# A nanobody against nucleoside 2-deoxyribosyltransferase, side chain by side chain

Our target is nucleoside 2-deoxyribosyltransferase from Gammaproteobacteria: MEITNSKKLVCITGNVWTGSRDAPRRLLVNHGFVRPTWFTTRQHITDAEYRHIPEAAFHLARMNGEILASMDYHGDFMGIMHSDLALALDSAEIGALVVGPQEIAAQIAAKEARAILFTFKDSAMERSRLLDDAERNGQLHRIDVDMLQPGAWNDAYHQILKVIGL

Our starting binder is a nanobody of 118 residues: QVQLQESGGGLVQAGGSLRLSCAASAAIFRMDLMGWYRQAPGKERAAAAAATSSGKAFAADSVKGRFTISRDNAKNTVYLQMNSLKPEDTAVYYCAALGPGELNAKYWGQGTQVTVSS

Predicted complex (target, then binder):
Amino acid sequence: MEITNSKKLVCITGNVWTGSRDAPRRLLVNHGFVRPTWFTTRQHITDAEYRHIPEAAFHLARMNGEILASMDYHGDFMGIMHSDLALALDSAEIGALVVGPQEIAAQIAAKEARAILFTFKDSAMERSRLLDDAERNGQLHRIDVDMLQPGAWNDAYHQILKVIGL
Amino acid sequence: QVQLQESGGGLVQAGGSLRLSCAASAAIFRMDLMGWYRQAPGKERAAAAAATSSGKAFAADSVKGRFTISRDNAKNTVYLQMNSLKPEDTAVYYCAALGPGELNAKYWGQGTQVTVSS
């Protein structure tokens, strides 16, 4: 499926948001963002956000160039397929939203020039070539909030809206 | 630079067997994943079988139970045993390798023709 340039692709990475309200949830509810389905090779998952694939399917998909981003996860693999991103973008009013580990976000930014990455200034982020490239390309934005202060979640949400033009 | 060279292709009757070999010019234990792709006439190249550096082996559903991949790191060689061959297995077979973290094959062989006649 061909992905249109009019839809947005937002990645949020770094420390997990913890509060009564979550900027990711507000983007999904208020702005028509859709999360791509993630895959995992981990058996017996109960999380509806993931679909199980056998390890064989992961390796073959990797050989066939079908994987957008992946990482090791407790002896298993997890990630997002190109087709699952495409499906999310096709169904979304505004765009697709990925909230996840730095490794996943960096890989997405490397493959999708439209991707806009958000992290927090106090986040313990490891430097990597892919993140350095994303920053050089203007794809990485650091949200400046104190996550220990009341209202930090709302402040972060509005910073995100400002960057993505909403 | 890693060079991969396939051998063992040819013409075989349906129901027959072939064993493909892929010799590598360098230590393949550094390759996270090695595998065999095939490209049938008019179709895109697709993975048929894969083997991890630890020796785990996987095959695509279309050949599962008939094709077996094995990997001998000491001999820098990957094998594809193909049994119960069918005309639809006719294709050019390529050996390929992916390094750690790579999502696309980086090293490719020249390909070897397998033709299965009815």

The site centres on a helical stretch of the target, from E55 to N64, with strands and loops nearby. At the start, binder L33 rests against target H59, R62 and M63. The binder's framework residues Y37 and A47 also meet M63, its CDR2 lies against H59, and its CDR3 gathers around R62.

Every structure and binding effect we discuss is computed, not measured. Numbering runs sequentially along each chain, without an antibody scheme. Each round mutates the best design so far, which we call the incumbent.

## Around target D72 and R62

We begin with P to R at position 100, in CDR3, a predicted improvement on the starting design. Proline only grazes target R62, whereas arginine forms a salt bridge with target D72. Reaching that acid plausibly explains the gain, and we carry R100 forward.

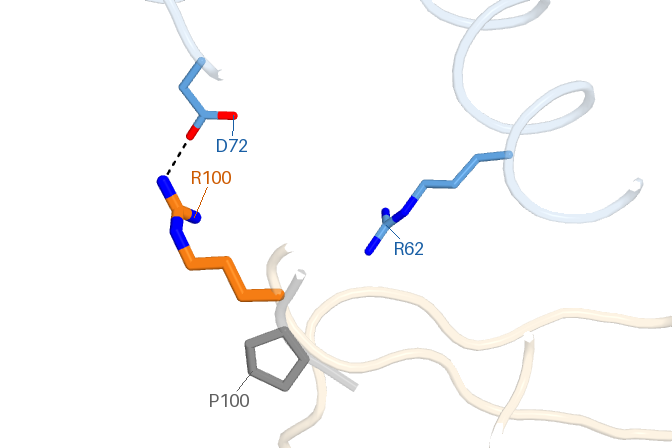
P to R at position 100, with the old side chain gray, the new one orange, and target R62 and D72 blue. Here and below, any dashes link polar atoms that lie close in one sampled model; the text goes by what most predictions agree on, which may be fewer bonds.

With D to E at position 32, in CDR1, binding is expected to be essentially unaffected. Either acid forms a salt bridge with target R62, so the extra length brings no evident benefit in this design. The incumbent keeps D32.

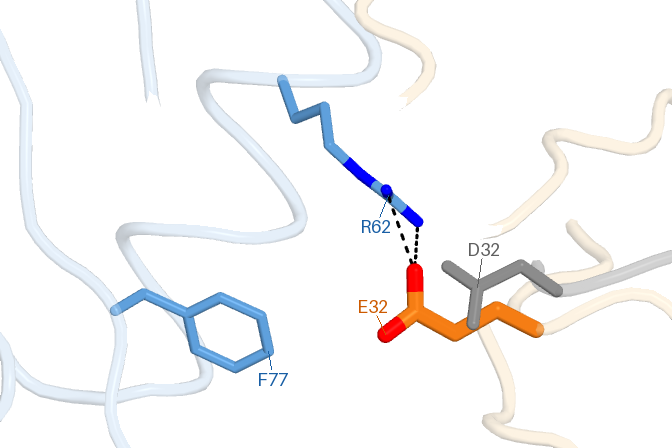
D to E at position 32, with target R62 and F77.

If we mutate R to H at position 100, predicted binding is comparable. A hydrogen bond to target D72 replaces the salt bridge, suggesting that a polar link to this acid matters more than a full positive charge. Arginine stays.

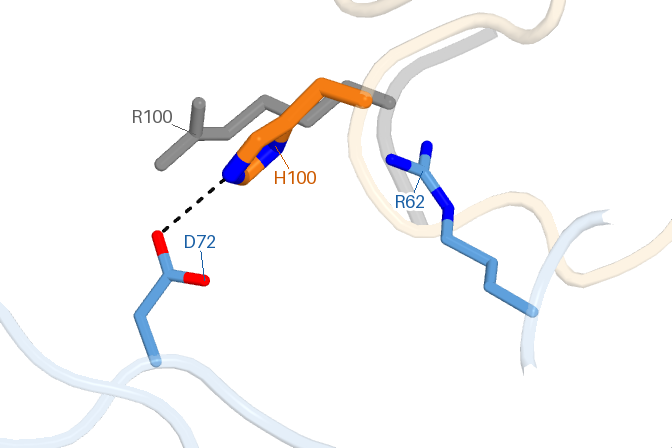
R to H at position 100, with target R62 and D72.

## The target helix and its neighbours

The next round pairs F to Y at position 58, in CDR2, with N to D at position 104, in CDR3, and is predicted to reduce affinity. Tyrosine keeps phenylalanine's packing against target E55, A56 and H59 and adds a hydrogen bond to E55. Position 104, previously without a stable partner, gains a salt bridge to target K111. These contacts don't explain the loss, and we can't assign it to either mutation. Both are dropped.

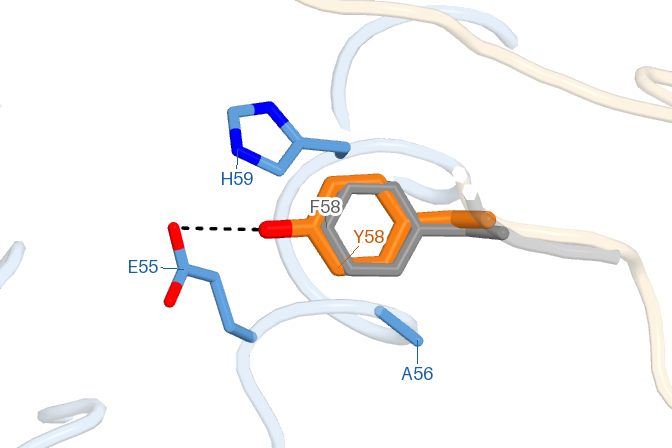
F to Y at position 58, with target E55, A56 and H59.

We try F to M at position 58 together with L to F at position 98, in CDR3, and modelled binding rises. Methionine keeps target A56 and H59 but trades the charged E55 for the nonpolar L60. Where leucine lay against target R62, phenylalanine covers M63 as well, and binder R100 now leans on target F77. A better hydrophobic fit is a reasonable reading, though the credit belongs to the pair. Both join the incumbent.

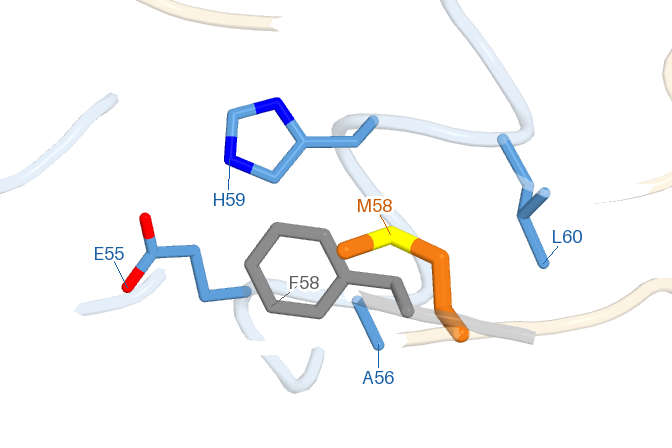
F to M at position 58, with target E55, A56, H59 and L60.

Next come F to V at position 98 and L to A at position 103, a large predicted regression. Valine merely brushes target R62 and M63. Alanine gives up leucine's packing on target I67 for glancing contact with R62, G65 and K111, and binder R100 leaves target F77. Shrinking both side chains probably leaves CDR3 poorly packed, and we keep neither mutation.

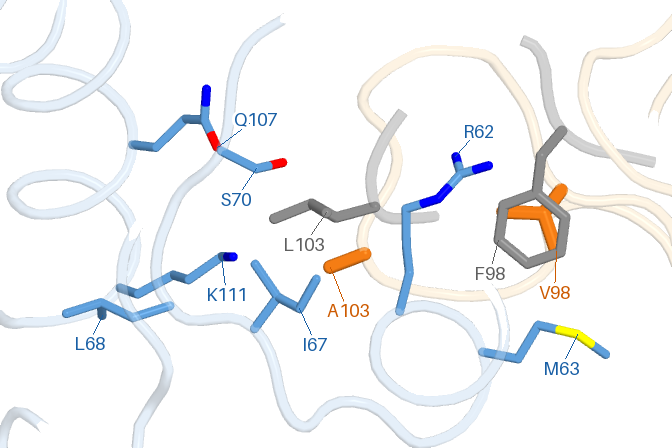
F to V at position 98 and L to A at position 103, with target residues including R62, M63, I67 and K111.

With R to M at position 100 and G to Q at position 101, binding is expected to be strongly disfavoured. Arginine was bridging to target D72, hydrogen bonding to the G75 backbone and resting on F77; methionine only skims target R62. Glycine's backbone hydrogen bond to target S70 goes too, and glutamine hardly reaches R62, M71 and D72. Either loss could matter, and the incumbent stands.

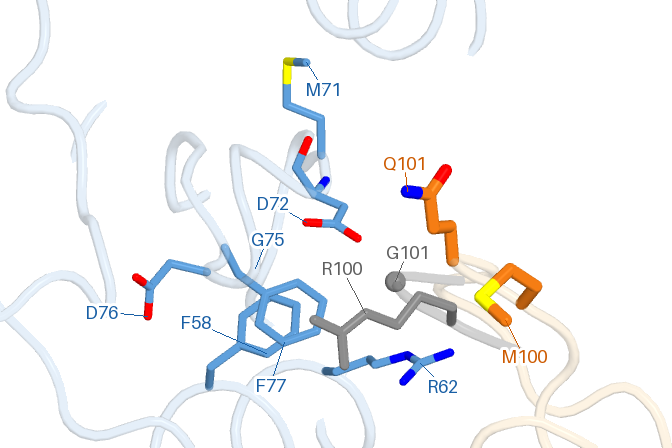
R to M at position 100 and G to Q at position 101, with target residues including R62, D72, G75 and F77.

If we mutate M to Y at position 58, predicted binding is poorer. Tyrosine holds on to target A56 and H59 but, like the original phenylalanine, meets E55 instead of L60. Perhaps a flexible chain reaches that leucine more easily than a ring can. Methionine stays.

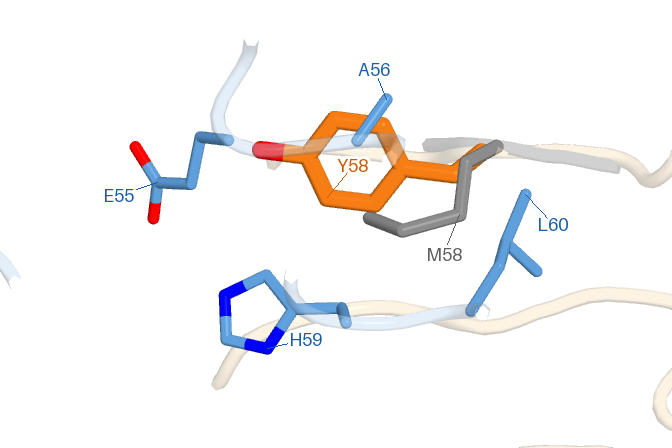
M to Y at position 58, with target E55, A56, H59 and L60.

S to E at position 54, in CDR2, is predicted to preserve affinity. Neither residue makes lasting contact with the target, so the new charge presumably has little to act on. We keep serine.

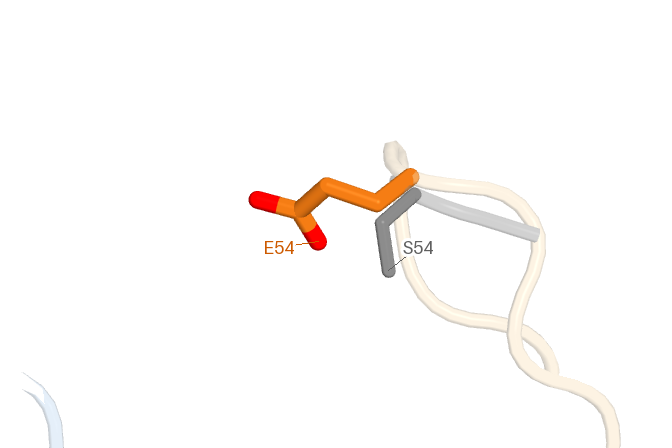
S to E at position 54, with no target residue near enough to draw.

## Facing target R62 and M63

We try F to G at position 98, and modelled binding drops sharply. The ring that covered target R62 and M63 is gone, and the variant can't be placed reliably, so we have no new contacts to read. This single mutation suggests that the side chain is an anchor, and phenylalanine stays.

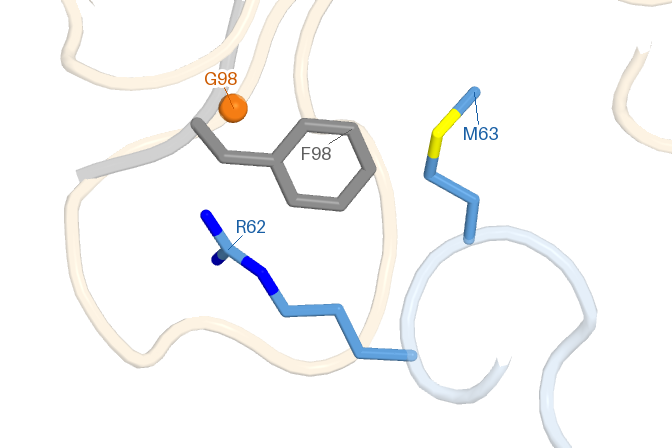
F to G at position 98, with target R62 and M63.

Now G to A at position 35, in CDR1: no real predicted change from the incumbent. Glycine scarcely meets target M63, while alanine's methyl group settles against it. That added contact apparently counts for little, and we keep glycine.

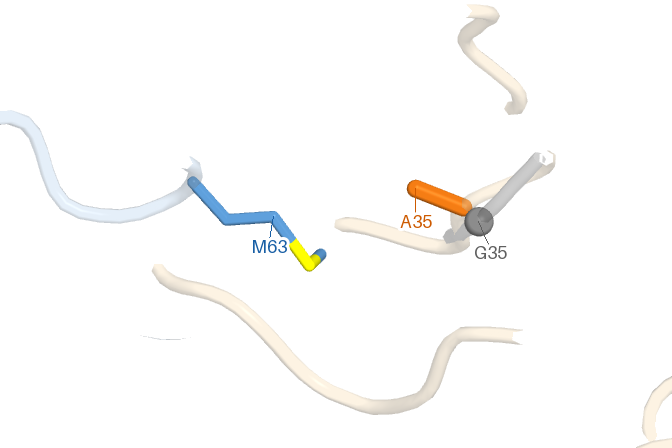
G to A at position 35, with target M63.

With G to N at position 99, binding is expected to be largely unaffected. The hydrogen bond to target R62 comes from the binder's backbone and survives the mutation. Binder L33 loses its packing on that arginine without evident cost. The incumbent is unchanged.

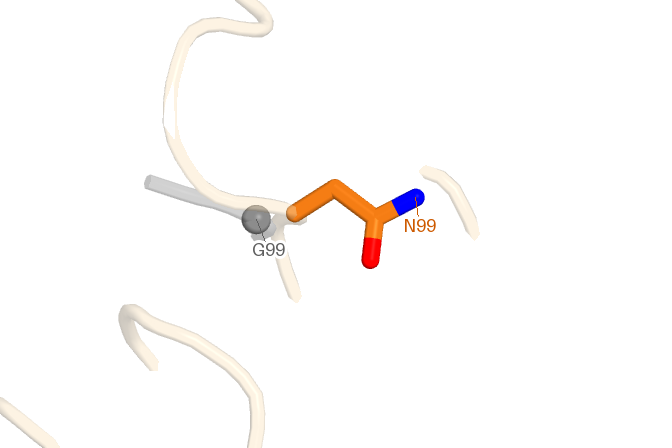
G to N at position 99, with no target residue close enough to show.

If we mutate F to E at position 98, predicted binding is far poorer. Glutamate forms a salt bridge with target R62, and binder E102 picks up target L130. But the ring's packing on target R62 and M63 disappears, binder G99 and E102 lose their backbone hydrogen bonds to R62, and binder L103 leaves target I67. A matching charge seems a poor substitute for hydrophobic bulk that may position the whole loop. We discard it.

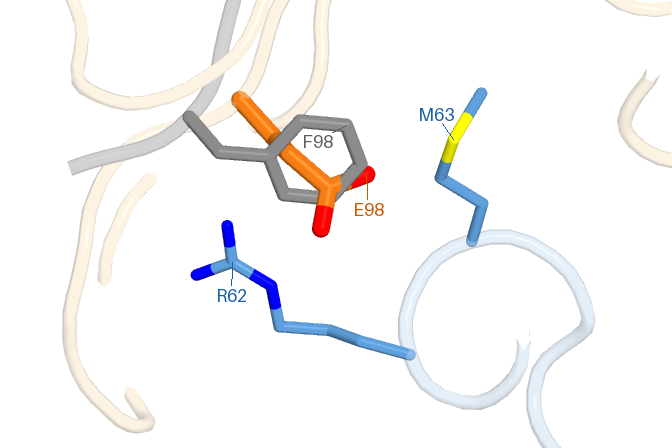
F to E at position 98, with target R62 and M63.

## The binder's CDR3 and CDR1

L to Y at position 103 is predicted to reduce affinity. Tyrosine lies against target R62 and hydrogen bonds to S70, but leucine's contact with target I67 is lost, as is that between binder R100 and target F77. The larger ring may displace the loop, and leucine stays.

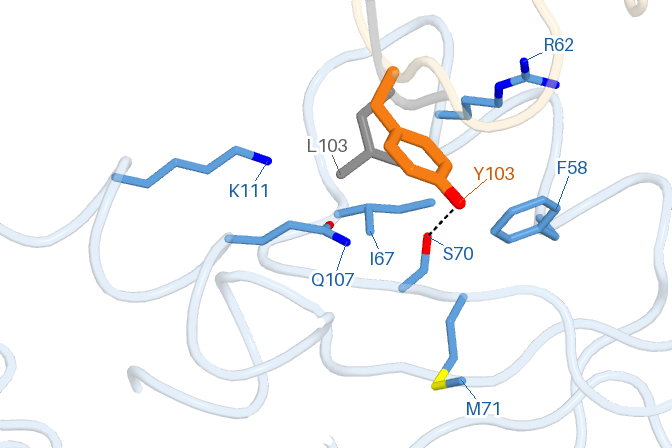
L to Y at position 103, with target residues including R62, I67 and S70.

We try G to S at position 35, and modelled binding holds steady. Like alanine, serine turns a faint touch on target M63 into packing, with no clear benefit. Glycine remains.

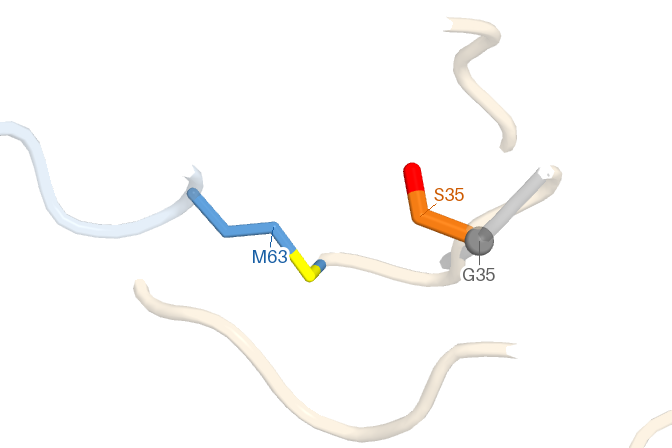
G to S at position 35, with target M63.

Then L to Q at position 103: no appreciable predicted change. Glutamine keeps the packing on target I67, hydrogen bonds to its backbone and also meets target R62. We retain leucine, but notice that both tolerated residues reach I67, which alanine and tyrosine miss.

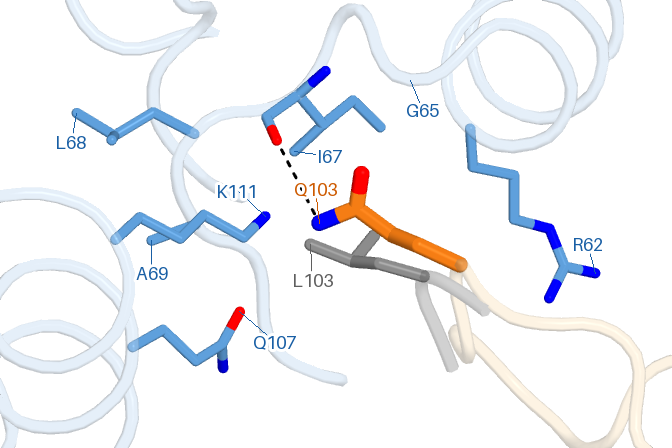
L to Q at position 103, with target residues including R62, I67 and K111.

D to E at position 32, now alongside binder M58 and F98, is predicted to enhance affinity. The salt bridge to target R62 persists, and glutamate comes close to the like-charged target E55, so the contacts don't explain the gain. The same mutation was neutral earlier, which suggests that its effect depends on the rest of the binder. We adopt it.

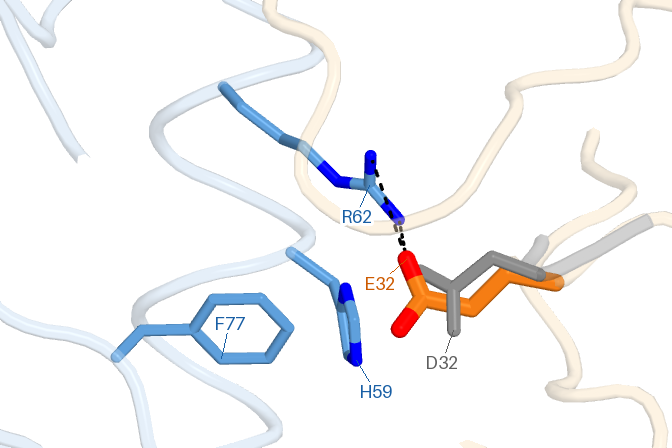
D to E at position 32, with target H59, R62 and F77.

## The whole interface

The best design carries E32, M58, F98 and R100: QVQLQESGGGLVQAGGSLRLSCAASAAIFRMELMGWYRQAPGKERAAAAAATSSGKAMAADSVKGRFTISRDNAKNTVYLQMNSLKPEDTAVYYCAAFGRGELNAKYWGQGTQVTVSS

It is predicted to bind far better than the start, and its interface is modelled with confidence.

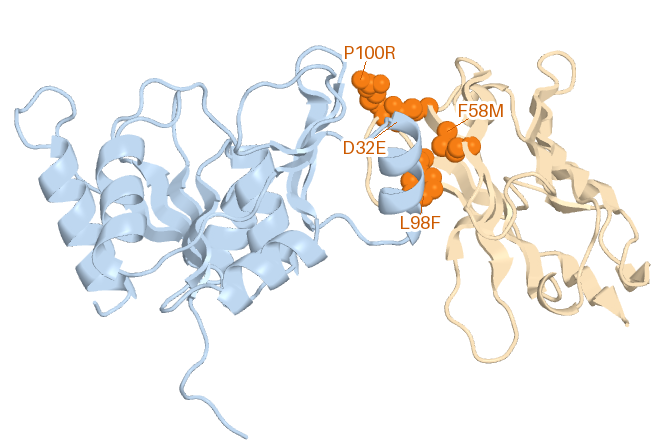
The final complex, with the target pale blue, the binder pale orange, and side chains that differ from the start as orange spheres.

So what does this target want? The predictions favour a binder that covers target R62 and M63 with a bulky hydrophobic residue at position 98, phenylalanine in our best design. They favour arginine or histidine at 100 for target D72, and leucine or glutamine at 103 for target I67. At 58 they prefer flexible methionine, reaching target L60, and in that company glutamate at 32 for target R62. Binder L33, Y37, A47, A50, T52 and E102 also line the interface, though none is varied here.

The predictions argue against a small or acidic residue at 98, tyrosine at 58 or 103, and giving up the polar links at 100 and 101 together. Above all, they discourage gaining a salt bridge or hydrogen bond at the expense of the packing around CDR3.